The target is a GIY-YIG domain-containing protein from Pseudomonadota.

Target sequence: MAWFVYLIECTDGSVYTGVAVDVERRYAEHAAGKGARYTRAHPPARLLARFPHPDRSSALKAEHAIKRLSASEKRALARQP

Starting antibody Fv, numbered sequentially along each chain: VH: QVQLVQSGAEVKKPGSSVKVSCKASGGFYLYLYISWVRQAPGQGLEWMGWIETLSGYANYAQKFQGRVIITADESSNTAYMELNSLKSEDTAVYYCAKQLPERDKGIVQPTFGALDIWGQGTMVTVSS VL: DIVLTQTPLSLPVSLGDQASISCRSSQSLLDSYGNNMLHWYLQKPGQSPKLLIYKGSNRFSGVPDRFSGSGSGTDFTLKISRVEAEDLGVYFCSQSVNLTYFTFGAGTKLELK

Structure prediction before any mutation:
Amino acid sequence: MAWFVYLIECTDGSVYTGVAVDVERRYAEHAAGKGARYTRAHPPARLLARFPHPDRSSALKAEHAIKRLSASEKRALARQP
Amino acid sequence: QVQLVQSGAEVKKPGSSVKVSCKASGGFYLYLYISWVRQAPGQGLEWMGWIETLSGYANYAQKFQGRVIITADESSNTAYMELNSLKSEDTAVYYCAKQLPERDKGIVQPTFGALDIWGQGTMVTVSS
Amino acid sequence: DIVLTQTPLSLPVSLGDQASISCRSSQSLLDSYGNNMLHWYLQKPGQSPKLLIYKGSNRFSGVPDRFSGSGSGTDFTLKISRVEAEDLGVYFCSQSVNLTYFTFGAGTKLELK
């Protein structure tokens, strides 16, 4: 079962990072104000990217690494070569 | 455009180790999936493993588990493949290659295992 | 393990011929989203492999439209409508339906008669 690290662009220009098996469903929860505390305070505008991982542990390691990046660097992930 | 440039050819004795480098340039080398694939002379392609370069999480083909170590150095945009306990059947060209980025309705979702950019290859010869 | 069997292993042609290469999988290559995780590469003599077709039928950027991929599940075909000299080399199929391991077919050498 694949896990995904996903990136949400928020309306204020910030970028939220999360993990899920079903990214579309999780994004819908964020958009409905039922997601995370961060995205309730920073409304989502769109999904930028999702990256597959073989398990939850791998996805969480990647999420942790991504959270150290600036918003500009996180957006760069959505422009991958 | 991203380019993958590998270290030069090596000649090794049985029982030793080799470490091949793969430097990414010409774009963002952030959160790439880099695979290592080898090809013995006159033979087909054999996948060895991949690494996700931001987290450093590596995954290995079962055949190489315990003999191969794949790492990445984010600061130098370089991935490495180290193969230990070399035998004559390890004589091959070793390639690094990256995963195709795919966009679906503006959302980036890499096509896992579709390798769009390949390094030039590194010949490793293991002889007694 | 998922075994990919390519046929033929050697395909002699004249320039201008149509060529057809088969890749058969021991297991379905459909992922949970319905994508056929089967890819085709060309390796010209002395060069690295180059991606031609991904997900069964999608031409990679810059690949001429004389190359087409078809098939689903376990049976896949690469066709070249009119072989040119630059098409000579070894064609490999590969699968990536499982994120934890990839395999390649043994290759098909496209060569002049």
């Amino acid at each position: 079962m694949a896990w995904f690290v996903y990136l949400i662009e928020c309306t204020d220009g910030s970028v939220y990072t999360g993990v899920a098996v079903d990214v579309e469903r999780r994004y819908a929860e964020h958009a409905a104000g039922k997601g995370a505390r961060y995205t309730r305070a920073h409304p989502p505008a769109r999904l930028l990217a999702r990256f597959p991982h073989p398990d939850r542990s791998s996805a969480l390691k990647a999420e942790h690494a991504i959270k150290r990046l600036s918003a500009s660097e996180k957006r760069a992930l959505a422009r991958q070569p | 455009q991203v380019q993958l440039v590998q270290s030069g050819a090596e000649v090794k004795k049985p029982g030793s180790s080799v470490k091949v480098s793969c430097k990414a340039s010409g774009g963002f080398y952030l959160y790439l999936y880099i695979s290592w694939v080898r090809q013995a002379p006159g033979q087909g392609l054999e996948w060895m493993g991949w690494i996700e370069t931001l987290s450093g999480y590596a995954n290995y083909a079962q055949k190489f588990q315990g003999r191969v170590i794949i790492t990445a150095d984010e600061s130098s945009n370089t991935a490495y493949m180290e193969l230990n306990s070399l035998k004559s059947e390890d004589t091959a060209v070793y390639y690094c290659a990256k995963q195709l980025p795919e966009r679906d309705k503006g959302i980036v979702q890499p096509t896992f295992g579709a390798l769009d950019i390949w390094g030039q290859g590194t010949m490793v010869t293991v002889s007694s | 393990d998922i075994v990919l069997t390519q046929t033929p292993l050697s395909l002699p042609v004249s320039l201008g011929d149509q060529a057809s290469i088969s890749c058969r999988s021991s297991q379905s290559l459909l992922d949970s989203y319905g994508n056929n995780m089967l890819h085709w590469y060309l390796q010209k003599p002395g060069q690295s492999p180059k991606l031609l077709i991904y997900k069964g039928s999608n031409r990679f950027s810059g690949v001429p439209d004389r190359f087409s991929g078809s098939g689903s599940g376990t049976d896949f075909t690469l066709k070249i409508s009119r072989v040119e000299a630059e098409d000579l080399g070894v064609y490999f199929c590969s699968q990536s339906v499982n994120l934890t391991y990839f395999t390649f077919g043994a290759g098909t050498k496209l060569e002049l008669k």

All structures and effects on binding described here are computed predictions, not laboratory measurements.

Problem: What does VH P101L, in CDR-H3, do to the starting design?

Solution: Predicted binding is improved. The proline rests against target Pro81, whereas leucine meets neighbouring Gln80, and VH Gln109 stops packing against target Arg50. A longer side chain or freer backbone may suit the target's tail. This mutant becomes the baseline.

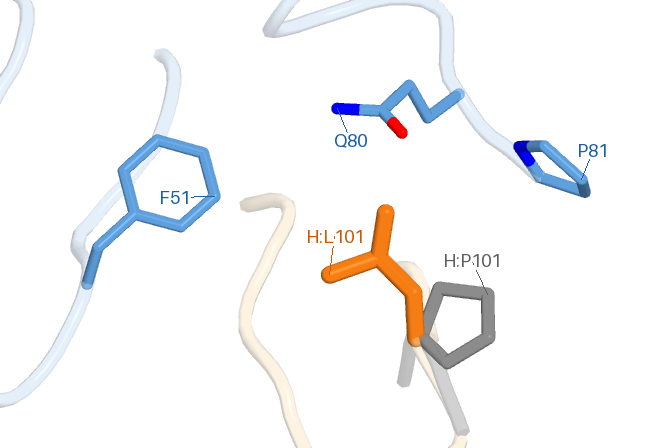
VH P101L beside target Phe51, Gln80 and Pro81, with the old side chain gray, the new one orange and target residues blue. Each close-up shows one of several predicted models, with close polar atoms joined by dashes; only those that persist from model to model count as bonds in the text.

Problem: How does VH L30D, in CDR-H1, compare with that baseline?

Solution: It scores about level and is not kept. Leucine only grazes target Leu69, Leu77 and Gln80, and aspartate finds no lasting partner. VH Tyr31 loses contacts with target Phe51, His53 and Ala62, perhaps offset as VH Tyr29 and Leu32 gain their own.

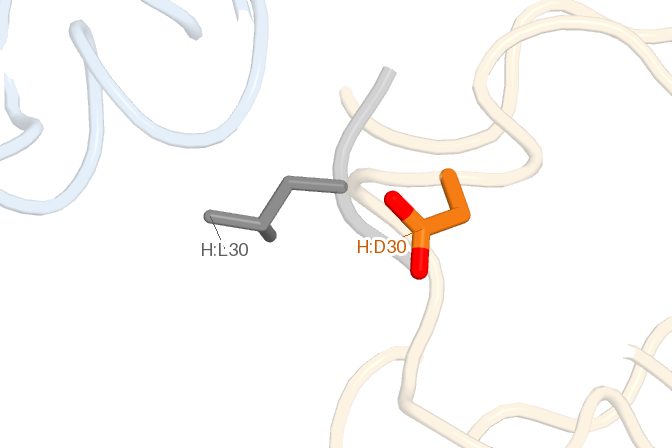
VH L30D, with the old binder overlaid on the new pose.

Problem: What follows from VH W50V in CDR-H2?

Solution: Predicted binding is reduced. Tryptophan lies against target Pro54, which valine appears too short to reach. VL Leu99 also loses target His53, and VH Val108 loses target Ala49.

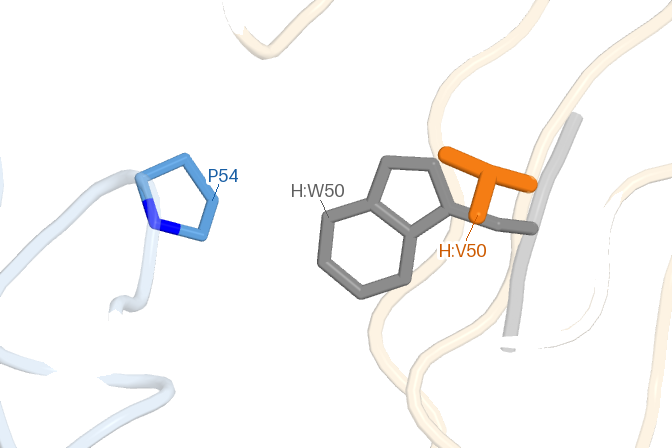
VH W50V beside target Pro54.

Problem: Does VH Y29F, in CDR-H1, make a difference?

Solution: Predicted binding is essentially unchanged, so tyrosine stays. Neither ring holds a contact with the target, suggesting that the hydroxyl is dispensable. VH Tyr31 gains packing against target His53 and Leu77 without evident benefit.

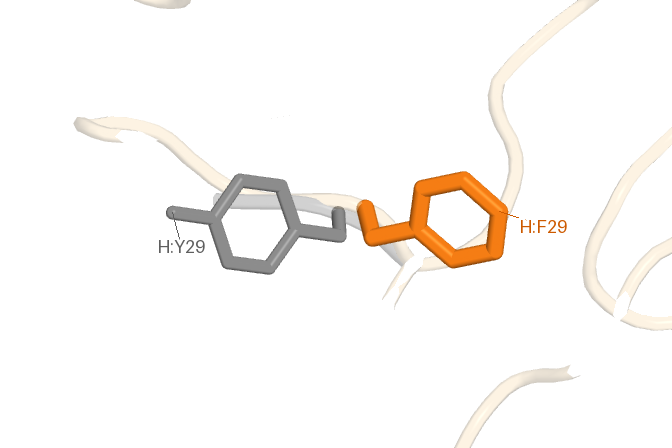
The site of VH Y29F.

Problem: How does the CDR-H1 mutant VH L30T fare?

Solution: It roughly ties with the baseline, which stands. Threonine gives up leucine's glancing contacts with target Leu69, Leu77 and Gln80. Together with the aspartate result, this suggests that they contribute little.

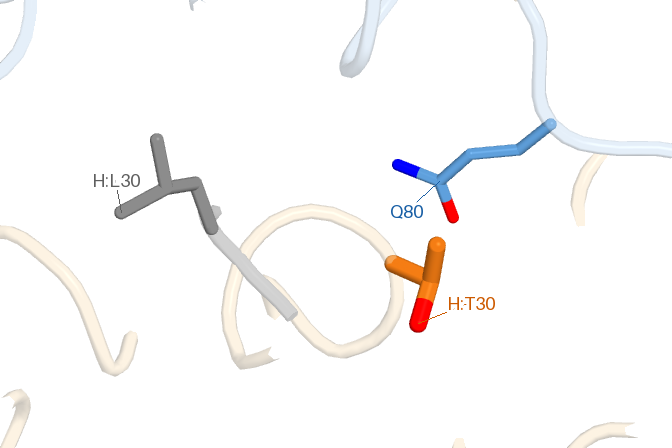
VH L30T near target Gln80, with the old binder overlaid on the new pose.

Problem: What happens with VH V108G in CDR-H3?

Solution: The mutant scores far below the baseline. Glycine retains the backbone-to-backbone hydrogen bonds with target Leu48 and Arg50, but loses valine's packing against target Ala49 and Ala78. Pairing with the strand seems insufficient without a side chain to fill the space between strand and helix.

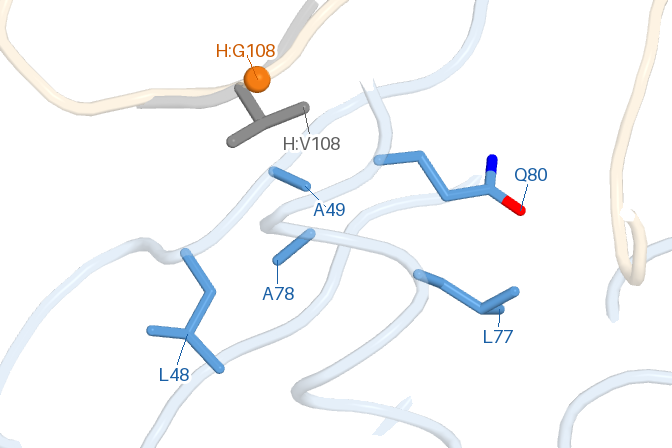
VH V108G among target Leu48, Ala49, Leu77, Ala78 and Gln80.

Problem: What is the effect of VH R103K in CDR-H3?

Solution: Predicted binding is about the same, and arginine is retained. Arginine donates a hydrogen bond to the backbone of target Ala78, while lysine, also positive, only brushes that residue. The bond appears to matter little.

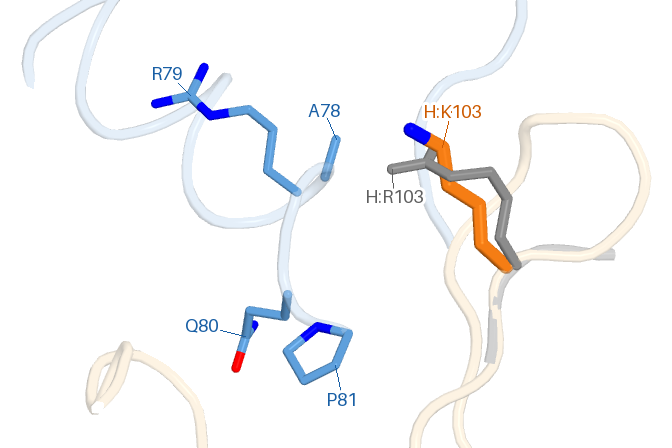
VH R103K beside target Ala78, Arg79, Gln80 and Pro81.

Problem: Where does VH L54P, in CDR-H2, leave the design?

Solution: It scores below the baseline. Leucine covers a hydrophobic patch of target Ala65, Ile66 and Leu69. Proline touches target Leu77 instead, and VH Tyr31 loses target Ala62. The compact ring probably cannot span the patch and may also distort the loop.

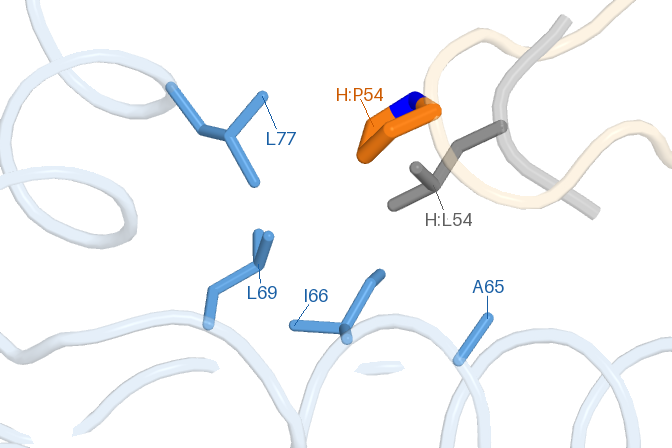
VH L54P with target Ala65, Ile66, Leu69 and Leu77.

Problem: What comes of VH Y33W in CDR-H1?

Solution: Predicted binding is effectively unchanged, and the mutation is set aside. Both rings contact target Phe51, but tryptophan exchanges tyrosine's hydrogen bond to the target Pro52 backbone for packing against target His53. VH Tyr57 gains a hydrogen bond to target Asp55, so gains and losses may cancel.

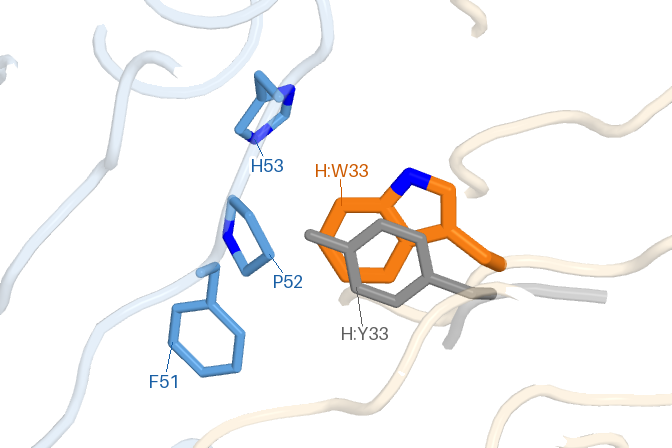
VH Y33W beside target Phe51, Pro52 and His53.

Problem: How does the charge reversal VH R103D, in CDR-H3, turn out?

Solution: It scores alongside the baseline and is not adopted. The hydrogen bond to target Ala78 disappears, while the VH Gly106 backbone gains one to target Arg46. With arginine, lysine and aspartate all comparable, charge seems unimportant here.

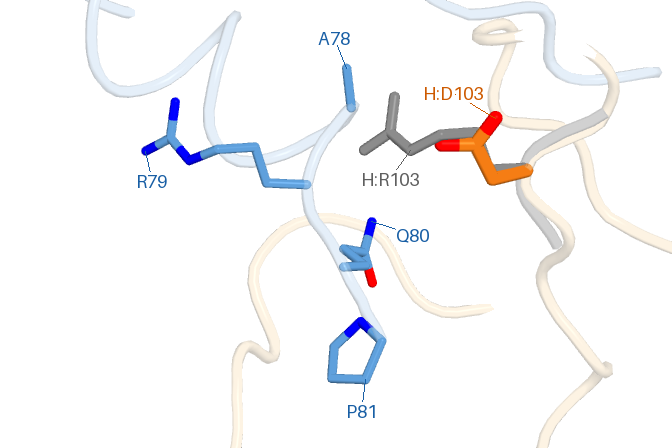
VH R103D near target Ala78, Arg79, Gln80 and Pro81.

Problem: What does VH S55D do in CDR-H2?

Solution: It reduces predicted binding. Both residues sit against Lys61 and Ala62 on a target helix, but serine's backbone hydrogen bond to Lys61 gives way to a bond with the Ala62 backbone. Despite the nearby lysine, a larger, charged group may be costly to bury so close to the helix.

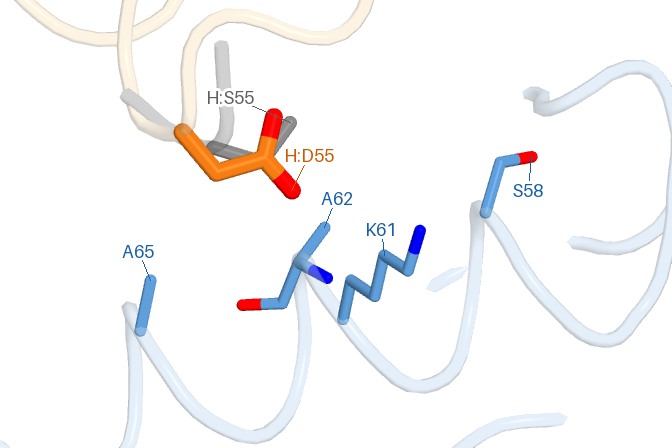
VH S55D with target Ser58, Lys61, Ala62 and Ala65.

Problem: How does the CDR-H3 mutation VH I107Q compare?

Solution: The mutant scores below the baseline. Isoleucine lies across target Leu47 and Ala49. Glutamine keeps the first contact and hydrogen-bonds to target Arg50, but both it and VH Val108 lose Ala49. The polar bond apparently fails to repay the lost nonpolar cover on this strand.

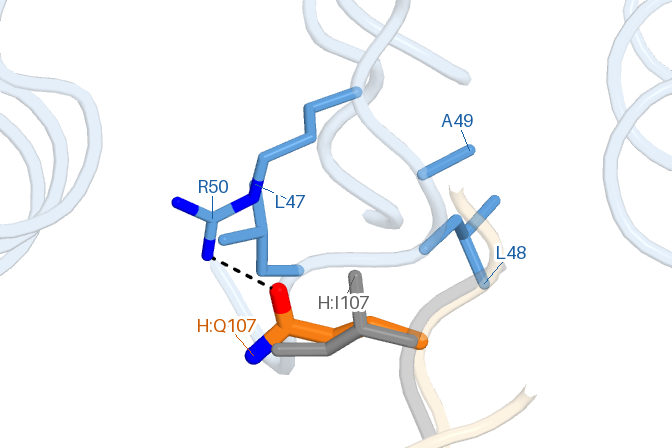
VH I107Q along target Leu47, Leu48, Ala49 and Arg50.

Problem: What follows from VH F112P in CDR-H3?

Solution: This mutant scores above the baseline. Proline preserves phenylalanine's contact with target Pro52. VH Tyr33 now packs there too, while VH Gln109 and VL Tyr33 settle against target Arg50. The smaller, stiffer residue may shape the loop so that its neighbours can approach. The new baseline carries both VH P101L and F112P.

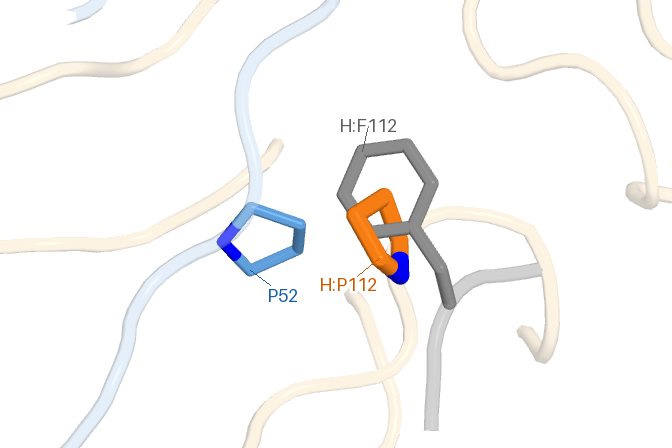
VH F112P beside target Pro52.

Problem: Does VH P110I, in CDR-H3, shift the result?

Solution: Predicted binding is nearly unchanged, so proline stays. Either residue contacts target Phe51 and Pro52. VH Tyr33 gains a hydrogen bond to target His53 and VH Val108 reaches target Phe51, but VH Gln109 and VL Tyr33 lose their packing against target Arg50, plausibly an even trade.

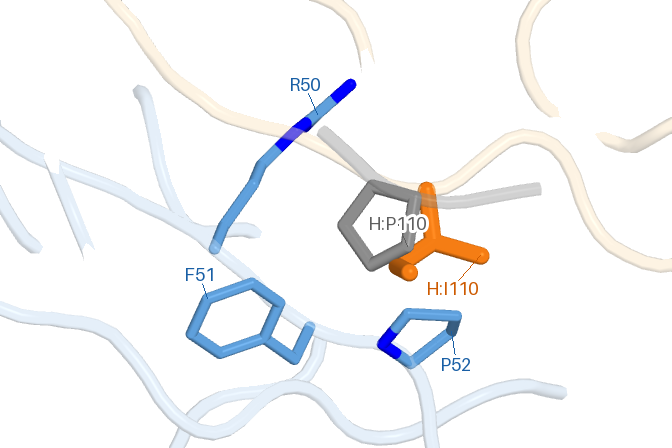
VH P110I with target Arg50, Phe51 and Pro52.

Problem: How does VH V108G behave on the current baseline?

Solution: Predicted binding is again reduced. The backbone bonds to target Leu48 and Arg50 survive, but contacts with target Ala49 and Ala78 vanish, and VH Phe28 loses target Leu77. A penalty in both backgrounds points to the value of valine's side chain.

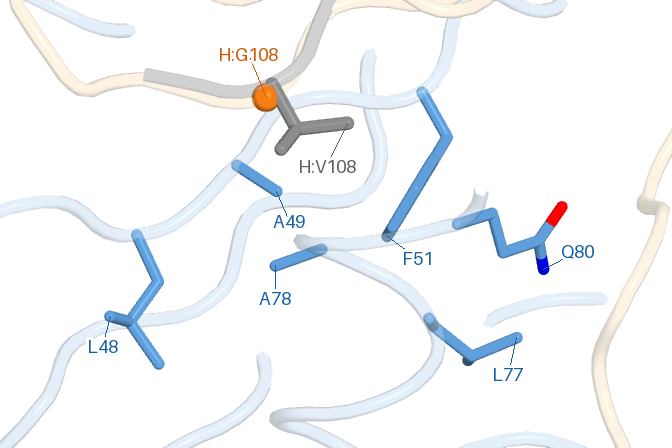
VH V108G among target Leu48, Ala49, Phe51, Leu77, Ala78 and Gln80.

Problem: What about VH V108N at the same position?

Solution: It scores below the baseline. Asparagine keeps the backbone pairing and the target Ala78 contact, and adds a hydrogen bond to the target Leu77 backbone. However, it loses target Ala49, and VH Phe28 parts from Leu77. This alanine-lined site seems to prefer a nonpolar occupant.

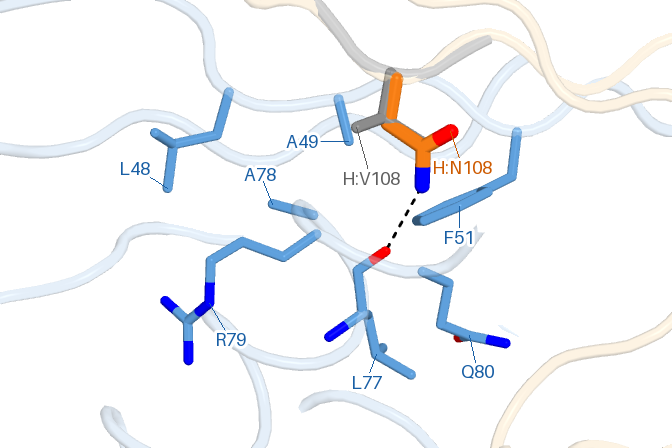
VH V108N with nearby target residues including Leu48, Ala49, Leu77 and Ala78.

Problem: What is the effect of VH P112S in CDR-H3?

Solution: Predicted binding is greatly reduced. Serine does not maintain proline's contact with target Pro52. Packing also lapses between VH Tyr33 and target Pro52, VH Tyr57 and target Pro54, and VL Tyr33 and target Arg50. Small size alone is therefore unlikely to explain proline's advantage over phenylalanine; its rigid, nonpolar ring probably matters.

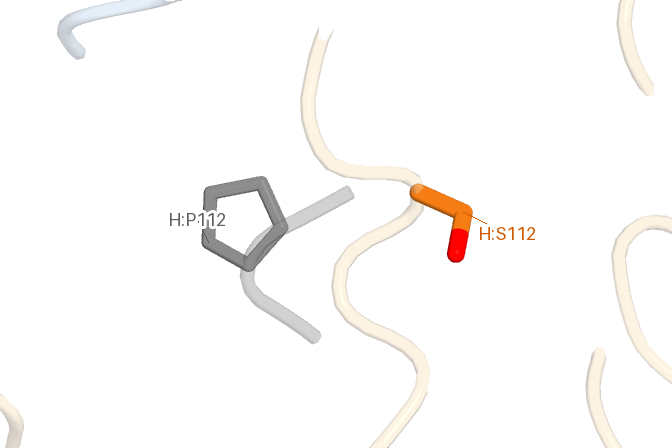
VH P112S, with the old binder overlaid on the new pose.

Problem: How does VH S55D, in CDR-H2, fare on the current baseline?

Solution: It scores far below it. Aspartate preserves serine's packing against target Lys61 and Ala62 and adds a hydrogen bond to the Ala62 backbone, so the contacts do not explain the drop. Burying a charge remains a possible cause.

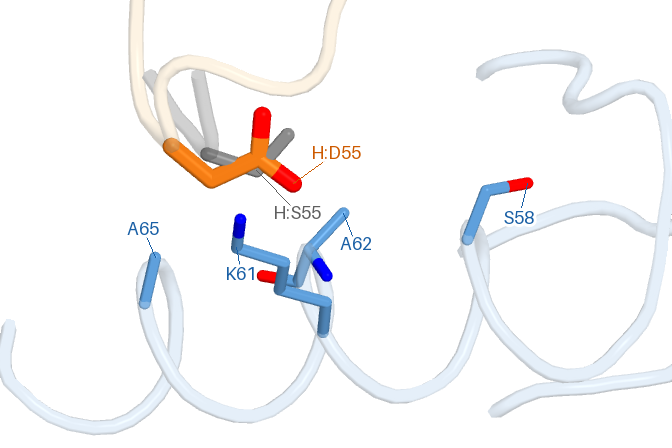
VH S55D beside target Ser58, Lys61, Ala62 and Ala65.

The best design overall combines VH P101L and F112P. It scores far above the starting design, and its interface is predicted with confidence.

Final sequence: VH: QVQLVQSGAEVKKPGSSVKVSCKASGGFYLYLYISWVRQAPGQGLEWMGWIETLSGYANYAQKFQGRVIITADESSNTAYMELNSLKSEDTAVYYCAKQLLERDKGIVQPTPGALDIWGQGTMVTVSS VL: DIVLTQTPLSLPVSLGDQASISCRSSQSLLDSYGNNMLHWYLQKPGQSPKLLIYKGSNRFSGVPDRFSGSGSGTDFTLKISRVEAEDLGVYFCSQSVNLTYFTFGAGTKLELK

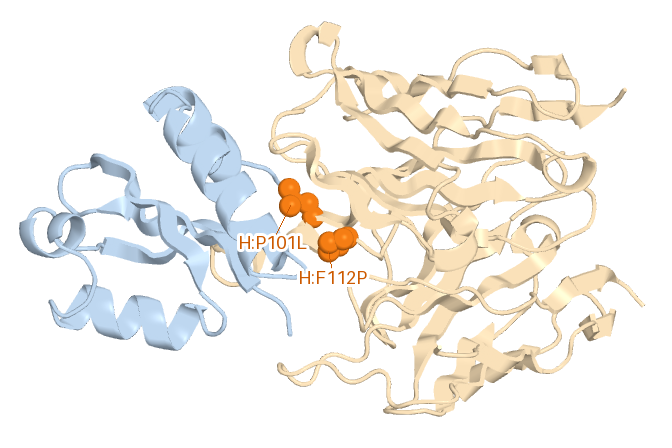
The final complex, with the target pale blue, the binder pale orange and side chains that differ from the start as orange spheres.

The predictions favor a CDR-H3 that pairs its backbone with target Leu48 and Arg50 and covers that strand with branched nonpolar side chains, as VH Ile107 and Val108 do. They prefer leucine to proline at VH 101, beside target Gln80, and proline at VH 112, against target Pro52. At VH 110, either proline or isoleucine serves.

In CDR-H2, they favor a large aromatic at VH 50 against target Pro54, leucine at VH 54 on target Ala65 and Ile66, and small, neutral serine at VH 55. In CDR-H1, VH 33 accepts tyrosine or tryptophan. VH 29, 30 and 103 tolerate the mutations tried but gain nothing from them.

The changes to avoid for predicted binding are glycine or asparagine at VH 108, glutamine at VH 107, serine at VH 112, valine at VH 50, proline at VH 54 and aspartate at VH 55. Along the target's strand, the predictions reward keeping nonpolar packing over exchanging it for an extra hydrogen bond.